# Designing a minibinder for a 3-hydroxylacyl-ACP dehydratase

The target is 3-hydroxylacyl-ACP dehydratase from Pseudomonadota.

Target sequence: MSTADDTVLDRGWLLAHIPHQGSMCLLERIDAWDATSIRCSAGSHRAPDNPLRAHGRLGAASGIEYAAQAMAAHGALLAAAEAAPRAGYLASVREVELKVARLDDVAGDLTVQAGRVSGDDNTILYRFSVAGPTGLLVSGRAIVMLDAEKTRSPL

Starting binder: QKNFTAEELFRLVLPELLKAAQKSGIDKKTFREFAEAFFRSQFKPFADDGDSPEEIIEEVLKYL

Here is the predicted structure of the unmutated complex.
């Protein structure tokens, strides 16, 4: 796994390539990626303006949103190489484990990883994780569905 | 192959998130607020006018 040569895959890149804007863009940068996997860093779990906070806390279920944004970023990186890119939609999550109750008190950065485990023409299975400095916080699997109408010829 | 509306995708994903939240002891009030923000993040770019995440969230919470 390696980064693109001199391309800076920072917050500015993320804001330009995935739909999440302002404080809803939870990731800080893409640290590494390849055809099947991506690793990102984030510090937004400590930010008071994180839109997923409830009652002063960022619940660990929010880790799924971090993973989903990493998958969207991975799709954006891969789509740049394709003549007819297809939009992806989060269709399912499975085997979600929350090792902690909240993320807002995790010191240091979050490491967000997603890897494509399998797929066919229309669906991709990812395994994802969110970890802090002390270890795994959230894990699970997600199914991303590609827009089948964009892969068919128009009328 | 199938096209999904934002509502349909939200209905597919939300019950699995609730299951995980229940196992971790997250209360319904906290889950509700998370789910509203989660909809705005993951589904709102695809949502039509009139989509109501609140009604879907309350429907899912009824089967808790």
């Amino acid at each position: 796994m390696s980064t693109a040569d001199d391309t800076v895959l920072d917050r500015g890149w993320l804001l330009a390539h995935i739909p999440h804007q302002g404080s809803m863009c939870l990731l800080e940068r893409i640290d590494a990626w390849d055809a099947t996997s991506i690793r990102c860093s984030a510090g937004s779990h400590r930010a008071p303006d994180n839109p997923l906070r409830a009652h002063g806390r960022l619940g660990a279920a929010s880790g799924i949103e971090y993973a989903a944004q990493a998958m969207a970023a991975h799709g954006a990186l891969l789509a740049a190489a394709e003549a007819a890119p297809r939009a992806g939609y989060l269709a399912s999550v499975r085997e979600v484990e929350l090792k902690v109750a909240r993320l807002d008190d995790v010191a240091g950065d979050l490491t967000v990883q997603a890897g494509r485990v399998s797929g066919d023409d229309n669906t991709i299975l990812y395994r994802f994780s969110v970890a802090g400095p002390t270890g795994l916080l959230v894990s699970g699997r997600a199914i991303v569905m590609l827009d089948a109408e964009k892969t068919r010829s128009p009328l | 192959q199938k096209n999904f509306t934002a509502e349909e995708l939200f209905r597919l994903v939300l019950p699995e998130l609730l299951k995980a939240a229940q196992k971790s002891g997250i209360d319904k009030k906290t889950f509700r607020e998370f789910a509203e923000a989660f909809f705005r993040s993951q589904f709102k770019p695809f949502a039509d006018d009139g989509d109501s995440p609140e009604e879907i969230i309350e429907e899912v919470l009824k089967y808790l």

All structures and binding changes here are computed predictions, not experimental observations.

## 1. Q42L

Should Q42L be considered a predicted gain-of-binding mutant? No, it is predicted to lose binding. In the parent, the best design so far, Q42 on binder helix 2 hydrogen-bonds to target H20 and E65 and rests against A68. Leucine cannot make those side-chain bonds, which may be why the mutant cannot be placed reliably.

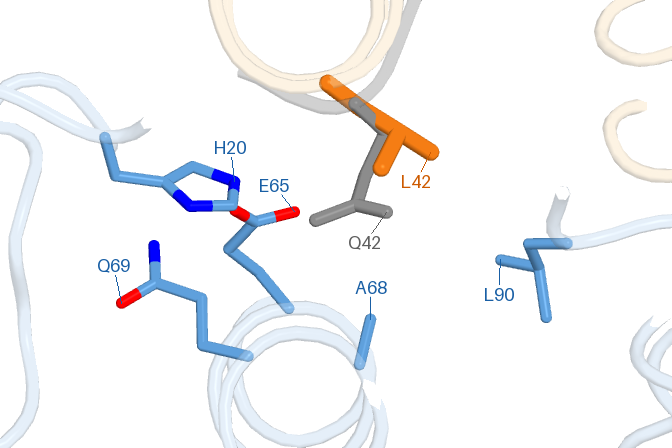
Q42L overlaid on the parent's pose near H20, E65 and A68, with the old side chain gray, the new one orange and target residues blue. Only one of the repeated predictions is pictured each time, with dashes for its possible hydrogen bonds; the text follows the consensus of the predictions, so the two can differ.

## 2. F34R

Is it true that F34R would leave binding unaffected? No, predicted binding drops. F34 on helix 2 lies against target L52, A61 and S62, whereas the mutant's position is uncertain. This largely nonpolar patch probably accommodates a charge poorly.

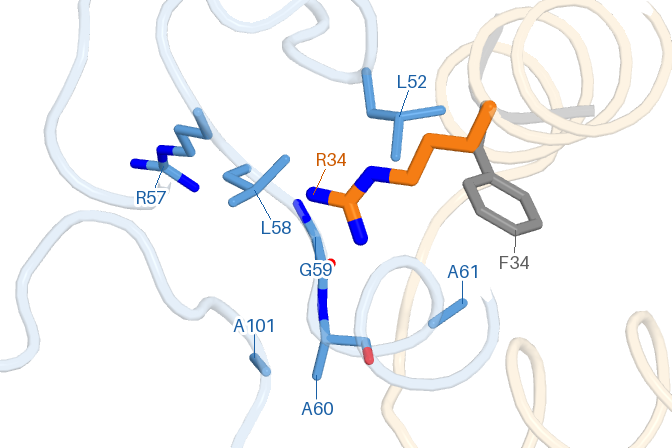
F34R overlaid on the parent's pose near target L52, R57 and A61.

## 3. F46R

State whether F46R is favourable or unfavourable for binding. Neither; the prediction looks neutral. Arginine keeps this loop position's contact with target Y89 and adds a salt bridge to D147, while binder V13 loses contact with target V93. The parent is retained.

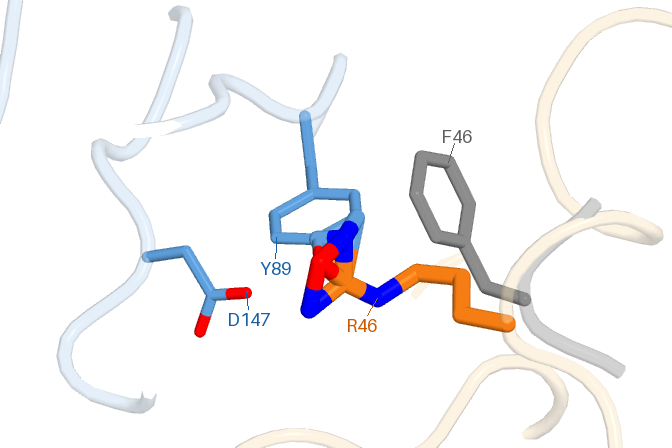
F46R with target Y89 and D147.

## 4. S41T

Does S41T count as a gain-of-binding mutant? No, modelled binding falls. S41 on helix 2 hydrogen-bonds to target H20 and E65 and touches M24. Threonine keeps a hydroxyl, yet no dependable pose emerges, suggesting too little room for its extra methyl.

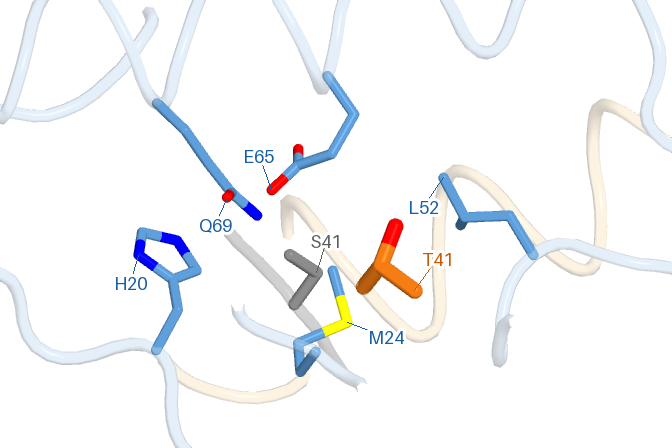
S41T near target H20, M24 and E65.

## 5. Q42N

Would Q42N leave binding unaffected? No, binding is expected to drop. Asparagine keeps the amide but is one carbon shorter, and the pose becomes uncertain. Bonding to target H20 and E65 seems to require reach as well as polarity.

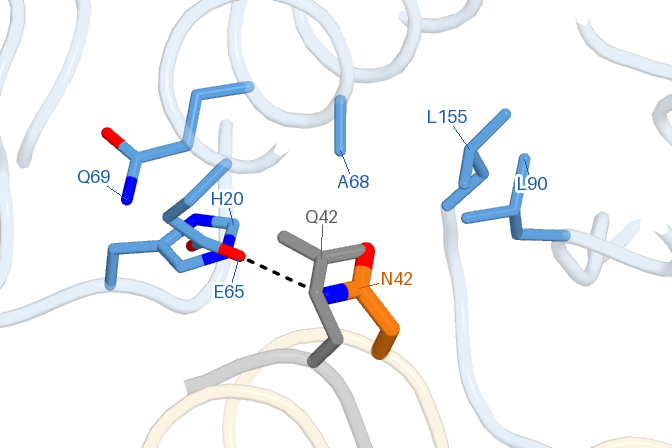
Q42N near target H20, E65 and A68.

## 6. S24A

Is S24A favourable or unfavourable for binding? Strongly favourable, by prediction. On helix 1, alanine gives up serine's hydrogen bond to the backbone of target L98 but still touches that residue, and binder I26 gains contact with target A101. A small nonpolar, helix-favouring residue may seat this region better. S24A becomes the parent.

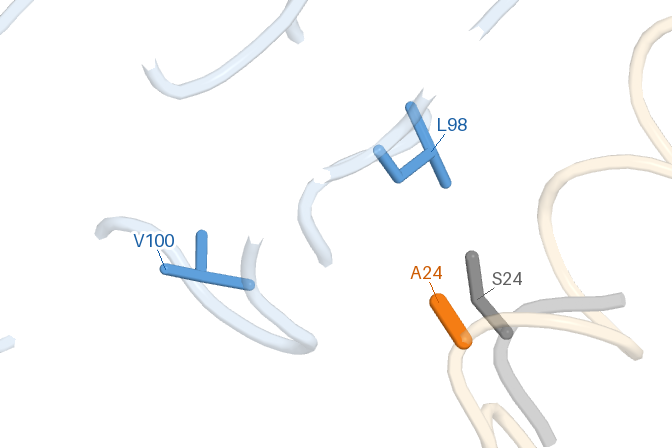
S24A beside target L98 and V100.

## 7. Q42I

Should Q42I be considered a gain-of-binding mutant? No, it suffers a large predicted loss. Isoleucine removes the amide that bonds to target H20 and E65, and the complex again cannot be modelled with confidence. As with leucine, nonpolar bulk appears to be no substitute.

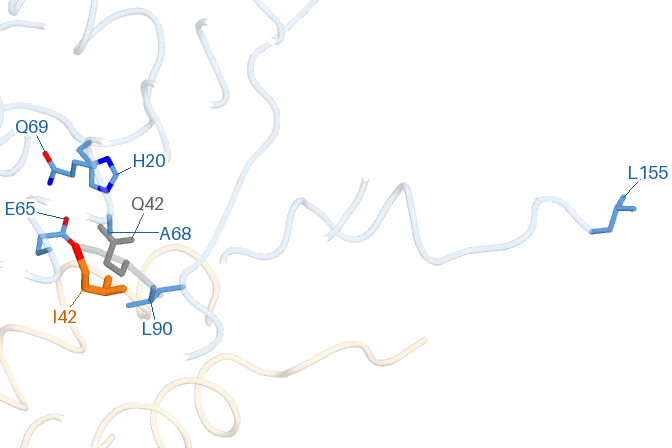
Q42I near target H20, E65 and A68.

## 8. F46S

Is it true that F46S would leave binding unaffected? No, computed binding drops sharply. Serine loses the contact with target Y89, and the binder shifts. Binder E33 gains a salt bridge to target R57, but V13, L17 and K29 lose their respective contacts with target L90, V93 and H55. Since arginine is tolerated, position 46 seems to need enough length to reach Y89.

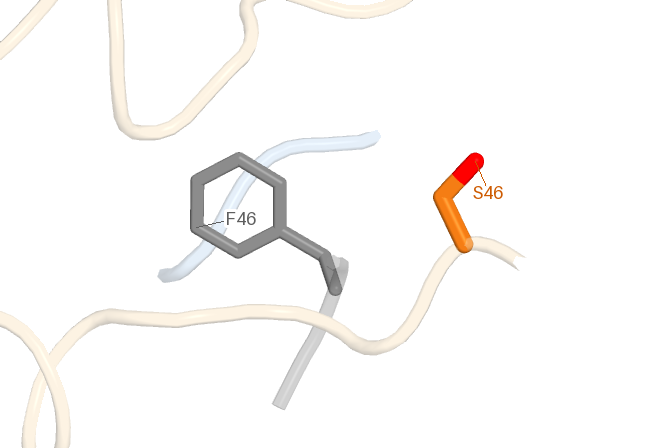
F46S, with the old binder overlaid on the new pose and no target residue close enough to draw.

## 9. A20Q

State whether A20Q is favourable or unfavourable for binding. Highly unfavourable, as modelled. A20 on helix 1 nestles against target V96 and L98, while the mutant finds no reliable placement. Glutamine is probably too large and polar for this spot.

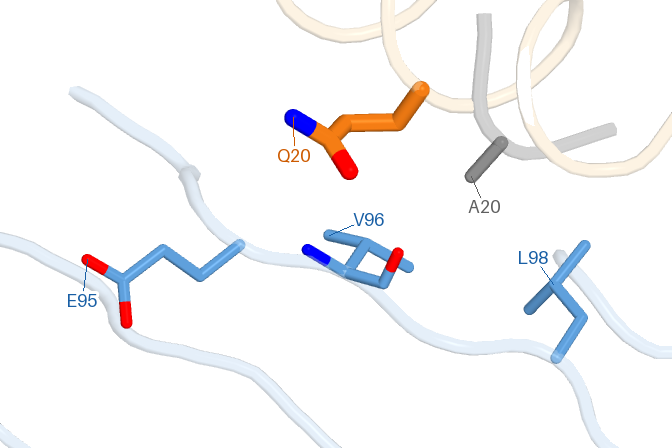
A20Q near target E95, V96 and L98.

## 10. E16K

Does E16K count as a gain-of-binding mutant? No, predicted binding falls steeply. Both side chains touch target V93 from helix 1, so the contacts do not explain it. Repulsion between lysine and nearby target R94 is one possibility.

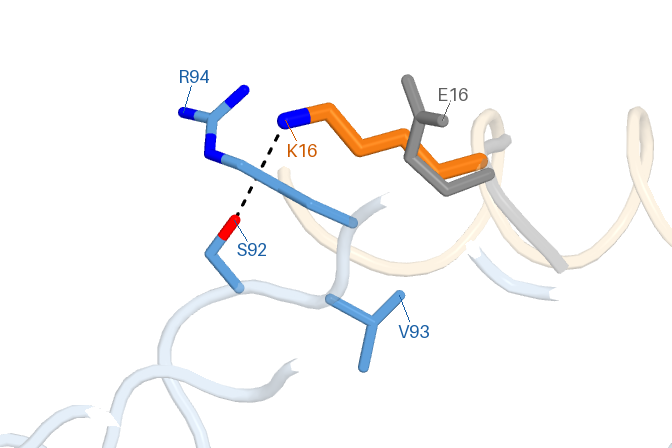
E16K beside target S92, V93 and R94.

## 11. T30E

Would T30E leave binding unaffected? No, predicted binding rises. T30 on helix 2 only grazes target A54 and H55, whereas glutamate lies against R57 and forms a salt bridge with it, the likely source of the gain. Binder F46 also picks up target P154, while F38 loses target E65. The parent is now S24A+T30E.

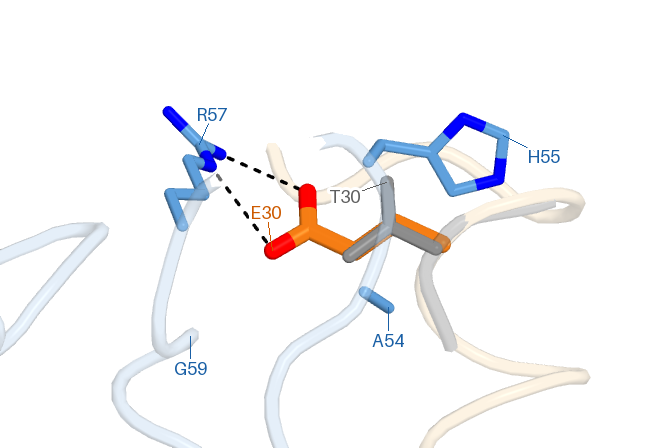
T30E with target A54, H55 and R57.

## 12. P45R

Is P45R favourable or unfavourable for binding? Very unfavourable in the prediction. The loop proline brushes target P154, and arginine only skims P19, H20, P154 and L155. The binder moves: F38 gains target L52, but L9, V13 and E30 lose contacts with target A91, S92 and R57, respectively. Proline's rigidity may help shape the loop.

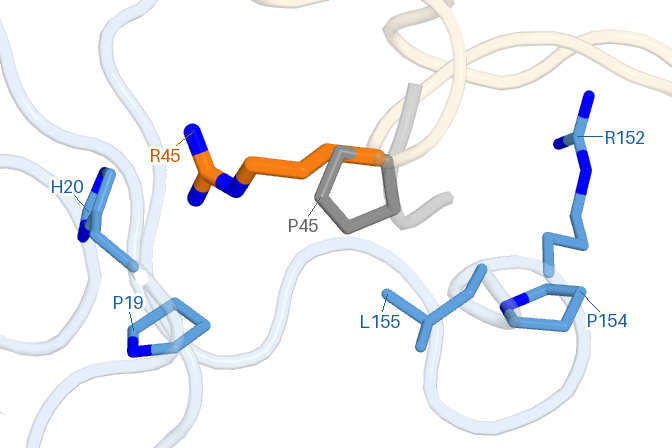
P45R near target P19, H20, P154 and L155.

## 13. A37V

Should A37V be considered a gain-of-binding mutant? No, predicted binding is about the same. On helix 2, valine extends alanine's contact with target L52 to M24 and P51. Binder F31 and F34 gain target A61 and I64, respectively, while F46 loses P154. More contact brings no clear benefit, and the parent stays.

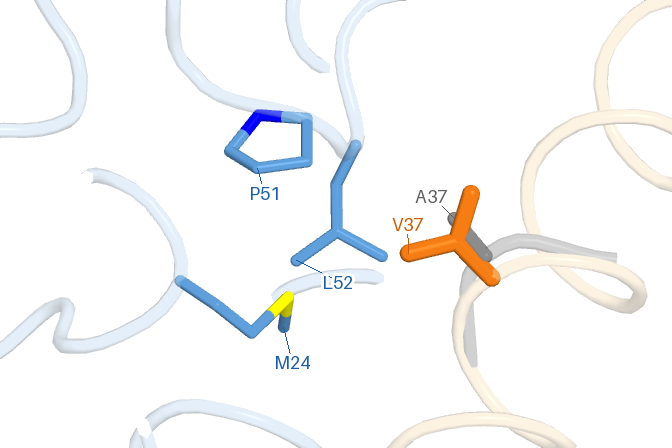
A37V with target M24, P51 and L52.

## 14. F43Y

Is it true that F43Y would leave binding unaffected? No, modelled binding declines. F43 on helix 2 lightly touches target L90, but tyrosine makes no lasting contact and the pose moves. Binder E33 trades target A54 for a salt bridge to R57, while E30 stops resting against R57 and L17 loses target V93. The hydroxyl may disturb the binder's own packing.

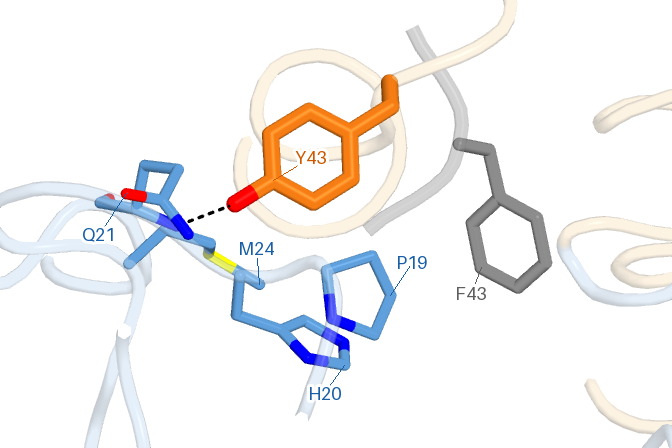
F43Y, with the old binder overlaid on the new pose, near target P19, H20, Q21 and M24.

## 15. D27S

State whether D27S is favourable or unfavourable for binding. Neither; it is computed to be roughly neutral. This loop position makes no consistent target contact with either side chain, although binder F46 loses target P154. The replacement is not kept.

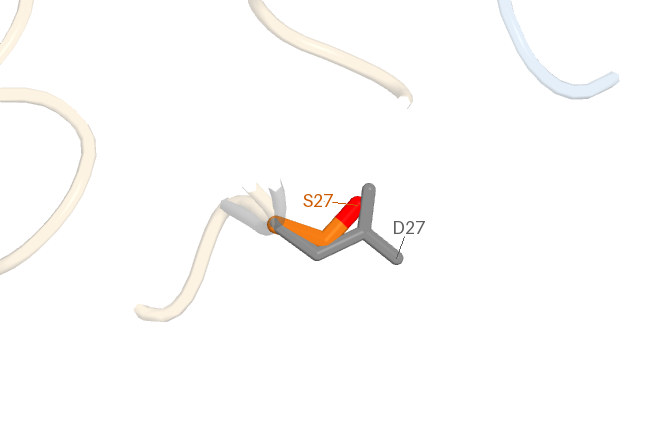
D27S, with no target residue close enough to draw.

## 16. F31Y

Does F31Y count as a gain-of-binding mutant? No, the predicted loss is large. F31's faint contact from helix 2 to target A61 disappears, and binder V13 and F46 lose target S92 and P154, respectively. These small changes hardly explain the drop; the hydroxyl may be poorly tolerated between the binder's helices.

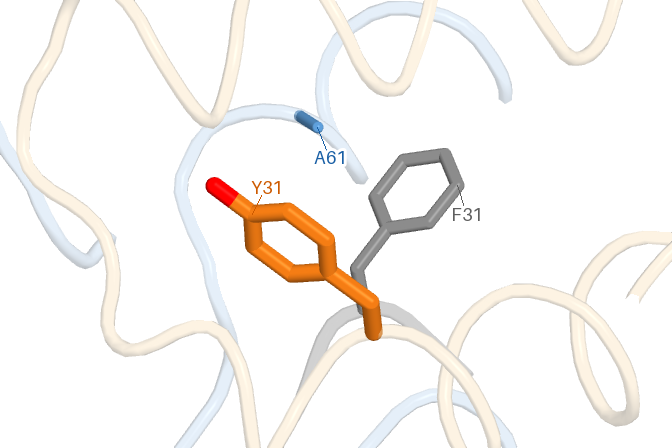
F31Y near target A61.

## 17. K29E

Would K29E leave binding unaffected? Yes, predicted binding is essentially unchanged. Either side chain on helix 2 just brushes target H55, and binder F46 loses target P154. Charge seems to matter little here, and the parent stays.

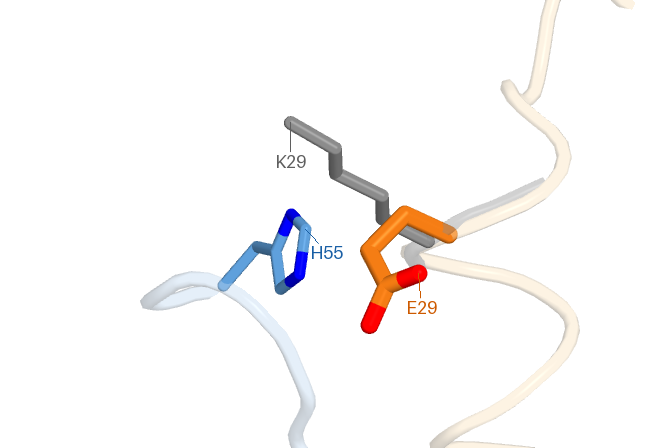
K29E near target H55.

## 18. P53A

Is P53A favourable or unfavourable for binding? Favourable, according to the prediction. Binder position 53, on helix 3, has no persistent target contact before or after, so contacts do not explain the gain. An indirect effect on the fold is possible. The replacement is kept.

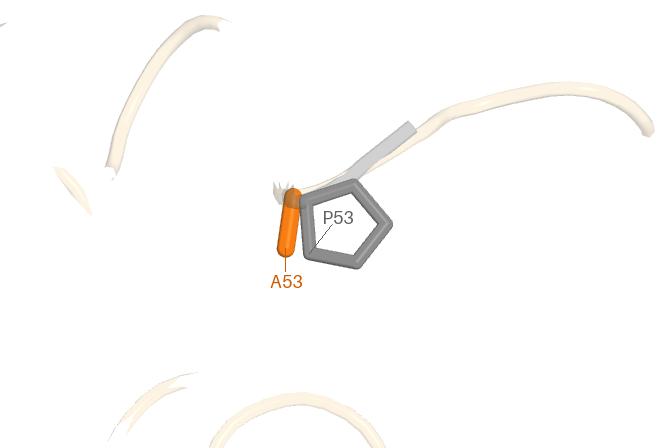
P53A, with no target residue close enough to draw.

## The final design

The best design is S24A+T30E+P53A. Its predicted binding is far better than the starting binder's, and its interface is modelled with confidence.

Final binder: QKNFTAEELFRLVLPELLKAAQKAGIDKKEFREFAEAFFRSQFKPFADDGDSAEEIIEEVLKYL

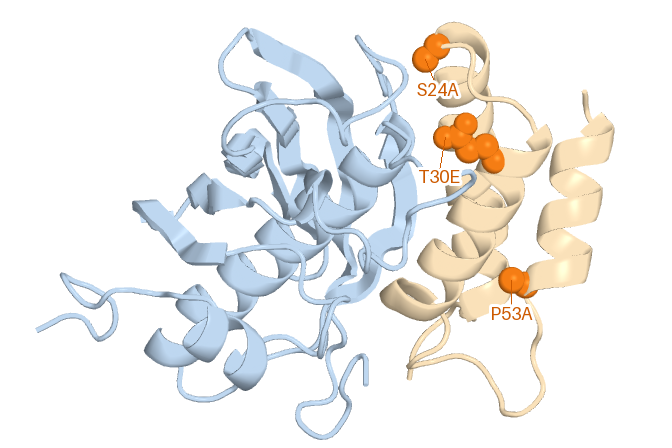
The final complex, with the target pale blue, the binder pale orange and side chains that differ from the start as orange spheres.

## What this target wants from a binder

The predictions favour a mostly nonpolar interface with precisely placed polar groups. On helix 1, binder L9, V13 and L17 cover the target strand from L90 to V93, with L17 also reaching I64 and V96, though these three binder positions are untested. Small A20 and A24 suit target L98, and glutamate is preferred to lysine at binder position 16.

On helix 2, the predictions favour F34 against target L52 and A61, flanked by the untested F38 against I64 and L90. They also favour S41 and Q42 for hydrogen bonds to target H20 and E65, and E30 for a salt bridge to target R57. Beyond that helix, binder position 46 appears to need a long side chain against target Y89, and alanine is preferred to proline at 53.

The predictions argue against added bulk at binder positions 20 and 41, arginine at 34 or 45, tyrosine at 31 or 43, and shorter or nonpolar replacements for Q42. Positions 27, 29 and 37 tolerate the replacements tried, without a predicted gain.